# Fitting a minibinder to a Lin1244/Lin1753 domain

A cysteine sits among valine, leucine and arginine side chains on one helix of our target, a Lin1244/Lin1753 domain-containing protein from the Terrabacteria group.

The target sequence: MATRGGGVYFPVDAGFCDTQAARQVTRRYGAEGFLAYVRLLCMLLREDGGRLSVGLDEDWEDIADQVGLDCDATRGVVSCLAHYGALVVEDGTLFSPLVSSGIAAREDISEKRRAAAQARWERMNAARKEKKEG

The starting 88-residue minibinder: QEEEEDEEEENRRFLRVLRRFLRKMQRALQEALDEEDFEEVLEELKEEIGEDPDDPFFTRVLAEIARLFFEMFLFFQEEREEEEEAAQ

All structures and binding outcomes here are computed, not measured. Mutations are always in the binder, and are made on and compared with the best version so far, the working design.

## 1. Glu8Met/Glu83Tyr

Binder Glu8 only grazes target Arg27, and Glu83 has no lasting partner. Does replacing them improve the fit? No, predicted binding is about the same, so the working design stays. Neither new side chain settles against the target.

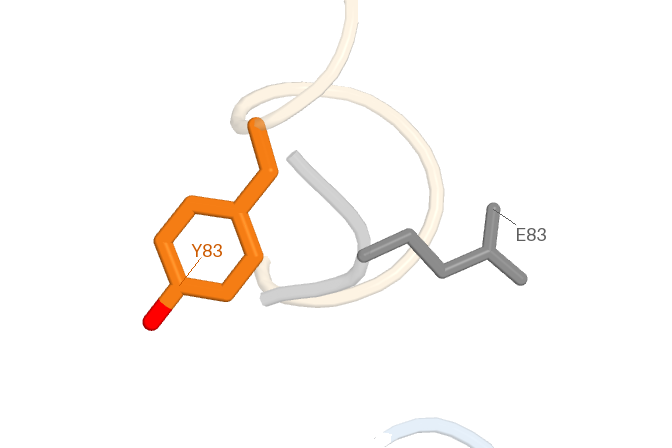
Glu83Tyr, with the old binder overlaid on the new pose, the old side chain gray and the new orange; target residues, blue elsewhere, are too distant to draw. The close-ups each come from a single predicted structure, whose polar contacts are dashed; the text follows the consensus of the predictions, so the two can differ.

## 2. Phe69Leu/Glu71Asn

Phe69 touches target Phe10, Val12, Phe16 and Val38, while Glu71 forms a salt bridge with target Arg46. Does predicted binding drop? No, it holds steady, and neither mutation is kept. Leucine retains Phe10 and Val38, which may suffice, and asparagine loses the bridge.

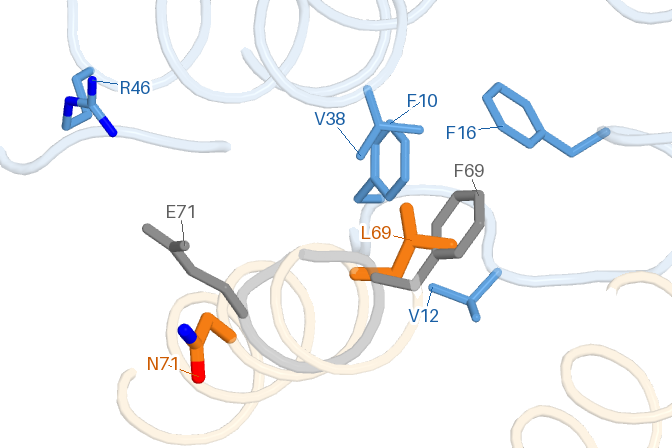
Phe69Leu/Glu71Asn beside target Phe10, Val12, Phe16, Val38 and Arg46.

## 3. Arg16Glu/Phe57Tyr/Phe73Arg

Arg16 has no stable contact, Phe57 rests on target Ala31, and Phe73 meets target Val8 and Phe10. Does this design lose or gain affinity? It gains predicted affinity and becomes the working design.

Tyr57 keeps Ala31 and adds a hydrogen bond to target Glu32, while Glu16 and Arg73 find no regular partners. Tyrosine's hydroxyl is a plausible contributor, but the three mutations cannot be separated.

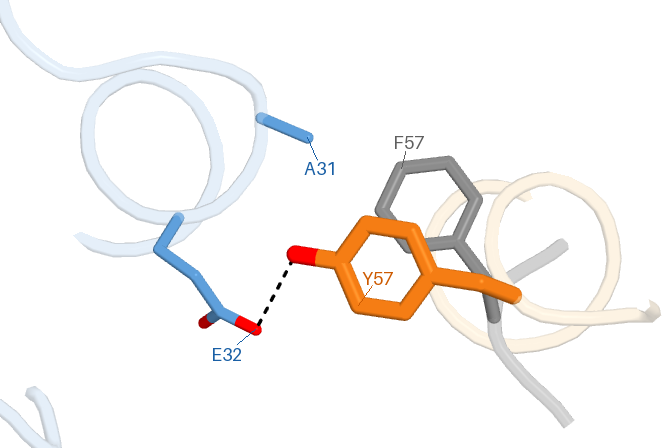
Phe57Tyr with target Ala31 and Glu32.

## 4. Leu15Glu/Glu71Asp/Glu78Val

Leu15 lies against target Arg23 and Thr26, Glu71 pairs with target Arg46, and Glu78 brushes target Arg106. Is this an improvement? No, modelled binding is neither better nor worse, and the working design stands. Glu15 gains a salt bridge to target Arg27 while the shorter Asp71 loses its own, so the effects may cancel.

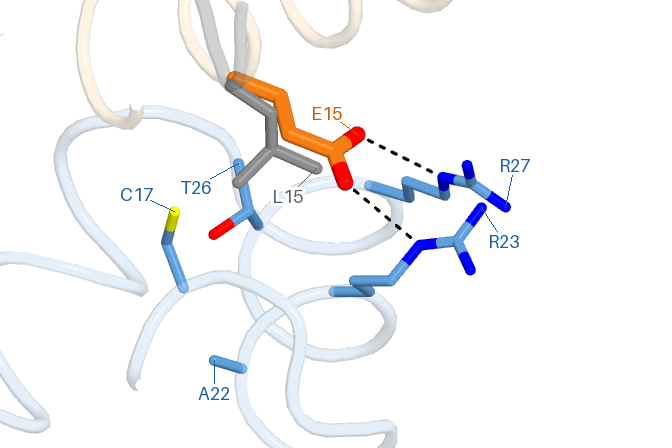
Leu15Glu near target Arg23, Thr26 and Arg27.

## 5. Glu78Ser

Glu78 makes only glancing contact with target Arg106. Does serine suit the interface better? No, computed binding is essentially unchanged, and glutamate stays. Serine has no persistent contact, suggesting a peripheral position.

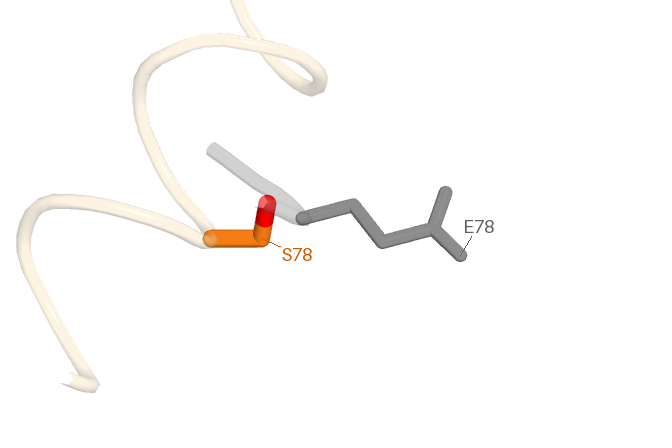
Glu78Ser, with no target residue near enough to draw.

## 6. Leu68Met

Leu68 nestles against target Val38 and Cys42. Does binding fall with methionine? Yes, it is predicted to fall sharply, so leucine stays. Methionine touches the same residues plus target Arg39, so the contacts don't explain the loss. Perhaps branched leucine fits better than a longer, flexible chain.

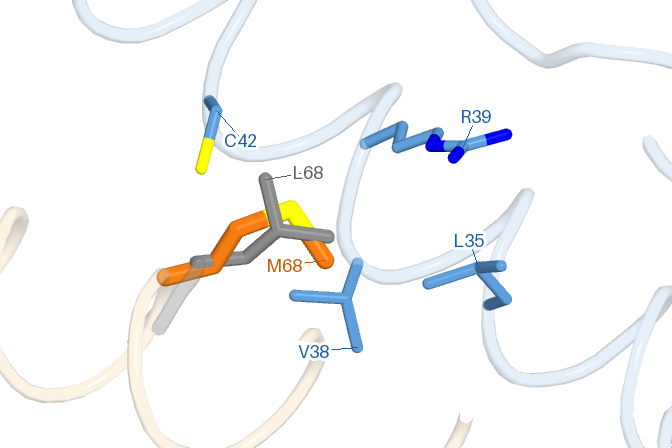
Leu68Met against target Leu35, Val38, Arg39 and Cys42.

## 7. Phe75Ala

Phe75 leans on target Leu45. Does alanine lose or gain affinity? It loses predicted affinity and is dropped. Alanine no longer reaches the target, and binder Ile65 and Phe69 also shed contacts. The ring probably supplies useful hydrophobic burial.

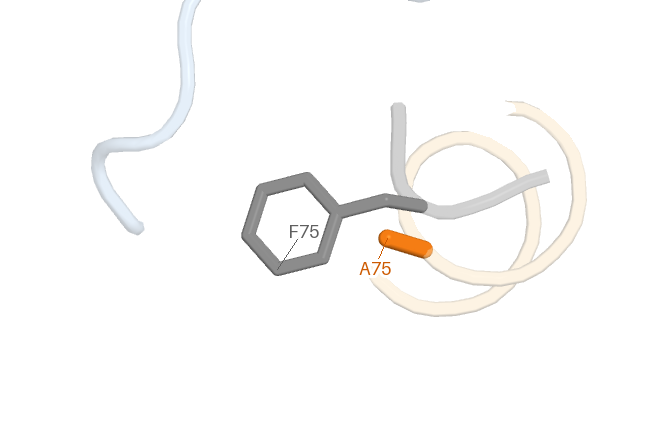
Phe75Ala, with the old binder overlaid on the new pose and no target residue close enough to show.

## 8. Leu22Tyr

Leu22 contacts target Ala14 and Cys17. Is tyrosine an improvement? Yes, predicted binding improves, and Tyr22 joins the working design.

Tyrosine keeps those partners, extends to target Val12 and Asp13, and hydrogen bonds to the Asp13 backbone. It likely suits this loop because its ring covers more surface while its hydroxyl satisfies an exposed backbone group.

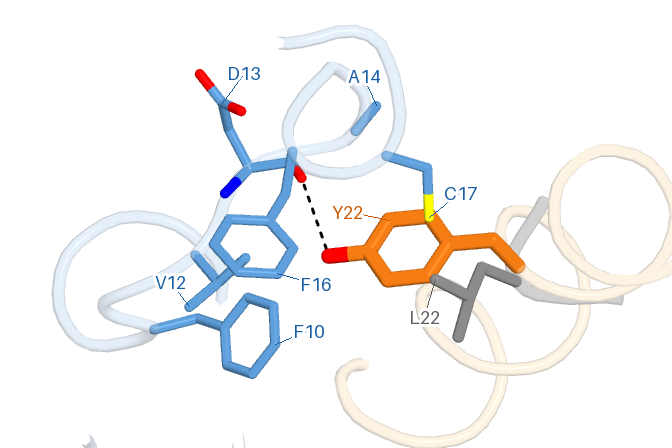
Leu22Tyr with target Val12, Asp13, Ala14 and Cys17.

## 9. Phe14Glu/Leu33Glu

Phe14 sits among target Thr26, Ala31 and Phe34, while Leu33 skims target Ala2. Does predicted binding drop? Yes, steeply, and the pair is discarded. Glu14 hydrogen bonds to the Ala31 backbone but loses the ring's packing, and Glu33 has no partner. Charge in a hydrophobic patch is the likelier cause, though neither mutation is tested alone.

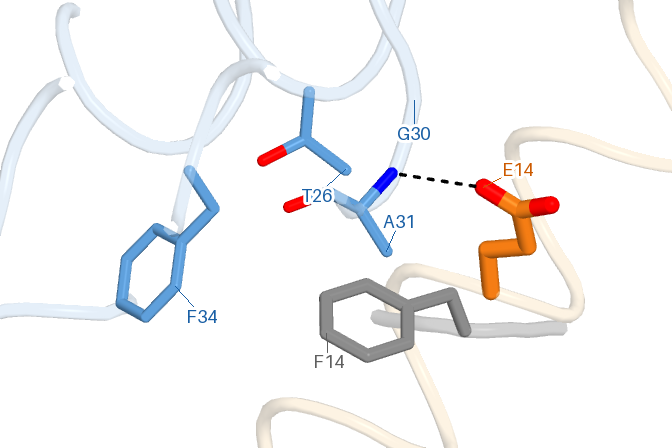
Phe14Glu among target Thr26, Gly30, Ala31 and Phe34.

## 10. Gln26Glu/Leu68Tyr

Gln26 touches target Phe10 and hydrogen bonds to the Val12 backbone; Leu68 meets target Val38, Arg39 and Cys42. Is affinity lost or gained? The prediction is a loss, so the working design remains.

Tyr68 adds target Leu35 and a hydrogen bond to Arg39, while Glu26 gives up the backbone bond. Either crowding by tyrosine or glutamate's inability to donate a hydrogen bond could be responsible.

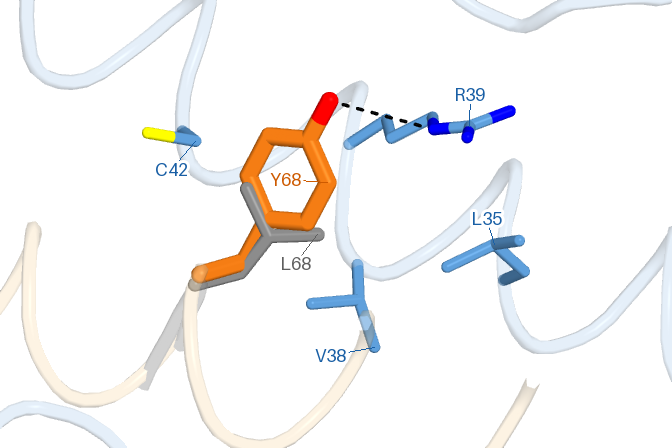
Leu68Tyr beside target Leu35, Val38, Arg39 and Cys42.

## 11. Asn11Val/Leu18Trp/Glu84Asp

Asn11 hydrogen bonds to the target backbone at Thr26 and Arg27, Leu18 touches target Cys17 and Phe34, and Glu84 is unengaged. Is this design a step forward? No, it is a predicted regression and is set aside.

Valine loses those bonds, tryptophan reaches target Val12 and the Ala14 backbone, and the binder shifts, losing Tyr22's hydrogen bond. The missing amide, the added bulk or both may unseat it.

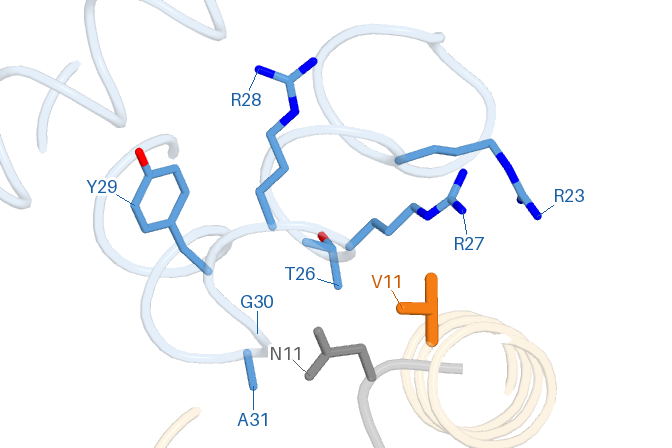
Asn11Val near target Thr26, Arg27 and Gly30.

## 12. Val61Ile/Ile65Ser

Val61 contacts target Ala31 and Leu35, and Ile65 contacts target Phe34 and Leu35. Does the pair improve complementarity? Yes, computed binding improves, and both mutations enter the working design.

Ile61 keeps valine's partners, while Ser65 only brushes target Phe34, Leu35 and Val38. These contacts don't readily explain the gain, though redistributing bulk along the helix may seat it better.

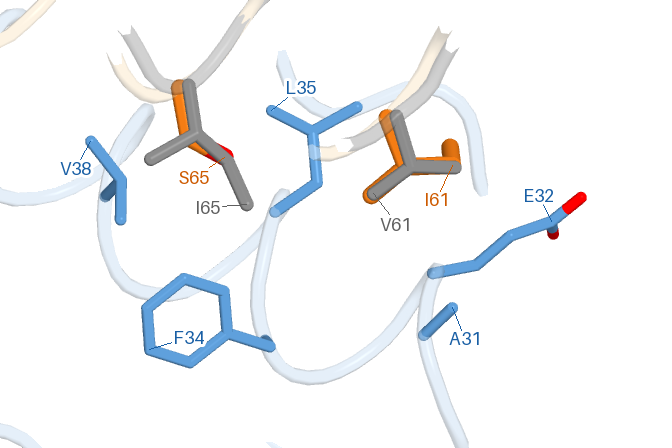
Val61Ile/Ile65Ser facing target Ala31, Phe34, Leu35 and Val38.

## 13. Met72Leu/Phe76Trp

Met72 reaches target Phe10, Leu41, Cys42 and Leu45, while Phe76 meets target Phe10, Leu45 and Gly102. Does binding drop? Yes, by a large predicted margin, and neither mutation is kept. Both positions lose their partners: leucine just grazes target Val12, and tryptophan lies on target Tyr9. A hydrophobic cluster seems to have come apart.

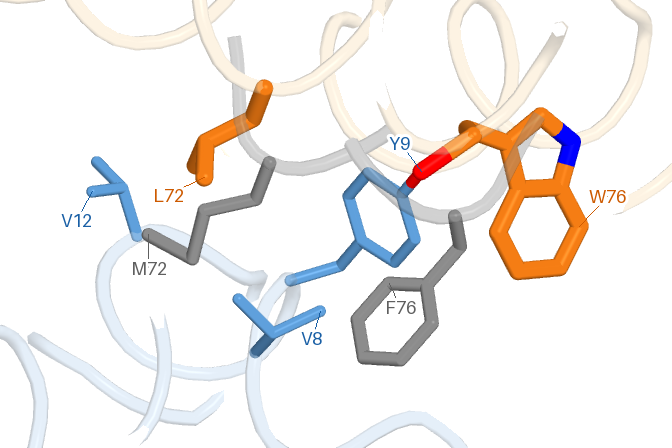
Met72Leu/Phe76Trp with target Val8, Tyr9 and Val12, the old binder overlaid on the new pose.

## 14. Met72Leu

Here only Met72 changes, at its place among target Phe10, Leu41, Cys42 and Leu45. Does affinity rise or fall? Predicted affinity falls a long way, so methionine stays. Leucine keeps Phe10 and Leu45 but trades Leu41 and Cys42 for target Pro11 and Val12. Reaching the target helix apparently takes methionine's longer, unbranched chain.

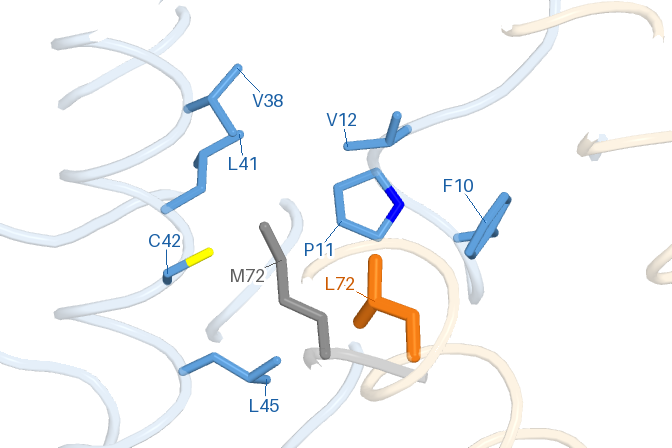
Met72Leu among target Phe10, Pro11, Val12, Leu41, Cys42 and Leu45.

## 15. Glu64Phe

Glu64 lies along target Leu35 and forms a salt bridge with Arg39. Is phenylalanine an improvement? No, it is a large predicted regression, and glutamate remains. The ring touches target Leu35, Arg39 and Cys42, but the binder shifts and loses hydrogen bonds from Asn11, Tyr22 and Tyr57. The charge pair probably helps hold it in register.

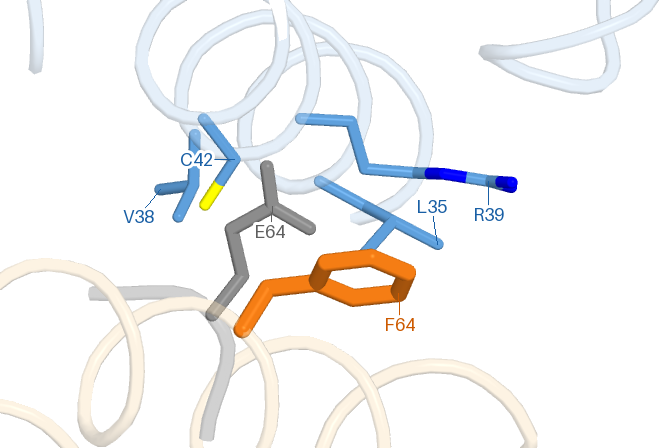
Glu64Phe with target Leu35, Val38, Arg39 and Cys42, the old binder overlaid on the new pose.

## 16. Leu15Ile/Gln30Asn

Leu15 touches target Thr26, and Gln30 has no consistent partner. Do these mutations improve the fit? No, modelled binding worsens, and the working design is unchanged. Ile15 still meets Thr26 and Asn30 stays unengaged, so their contacts leave the loss unexplained.

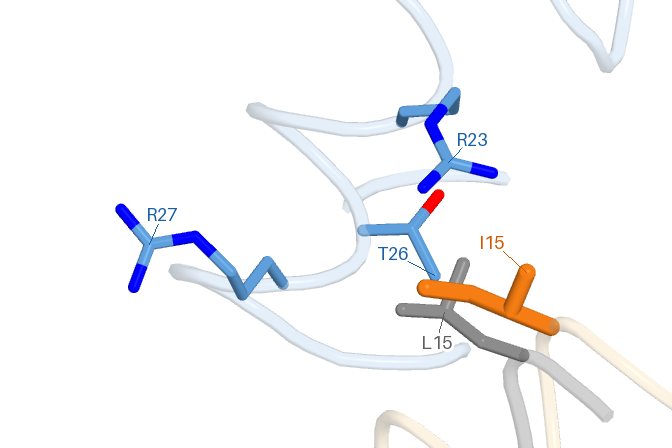
Leu15Ile beside target Arg23, Thr26 and Arg27.

## What this target wants

The best design carries Arg16Glu/Leu22Tyr/Phe57Tyr/Val61Ile/Ile65Ser/Phe73Arg. It is predicted to bind far better than the start, with a confidently modelled interface.

Its sequence: QEEEEDEEEENRRFLEVLRRFYRKMQRALQEALDEEDFEEVLEELKEEIGEDPDDPYFTRILAESARLFFEMRLFFQEEREEEEEAAQ

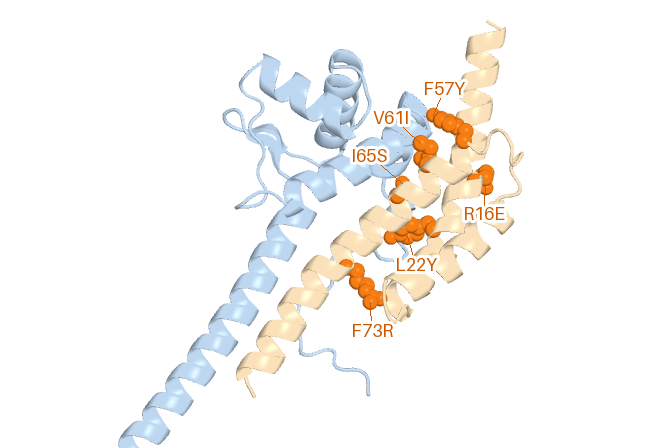
The final complex, with the target pale blue, the binder pale orange and the mutated side chains as orange spheres.

The predictions favor a closely fitted hydrophobic face: Phe14 and Leu18 on the binder's first helix, and Leu68, Met72, Phe75 and Phe76 on its third, the latter group gathered around target Cys42 and Leu45. Single mutations give the clearest support for leucine at 68, methionine at 72 and bulk at 75. Ile61 and Ser65 are favored as a pair.

Around that face, they favor polar anchors on the binder: an acid at 64 for target Arg39, and tyrosine at 22 for the target's Asp13 backbone. Tyrosine at 57 and amides at 11 and 26 also look useful, though their evidence comes from combined mutations. Binder positions 8, 71, 78 and 83 appear tolerant, as does 69 of leucine.

The predictions argue against charging position 14, replacing the acid at 64 with a ring, or assuming that leucine and methionine are interchangeable. Extra contacts alone do not ensure better predicted binding.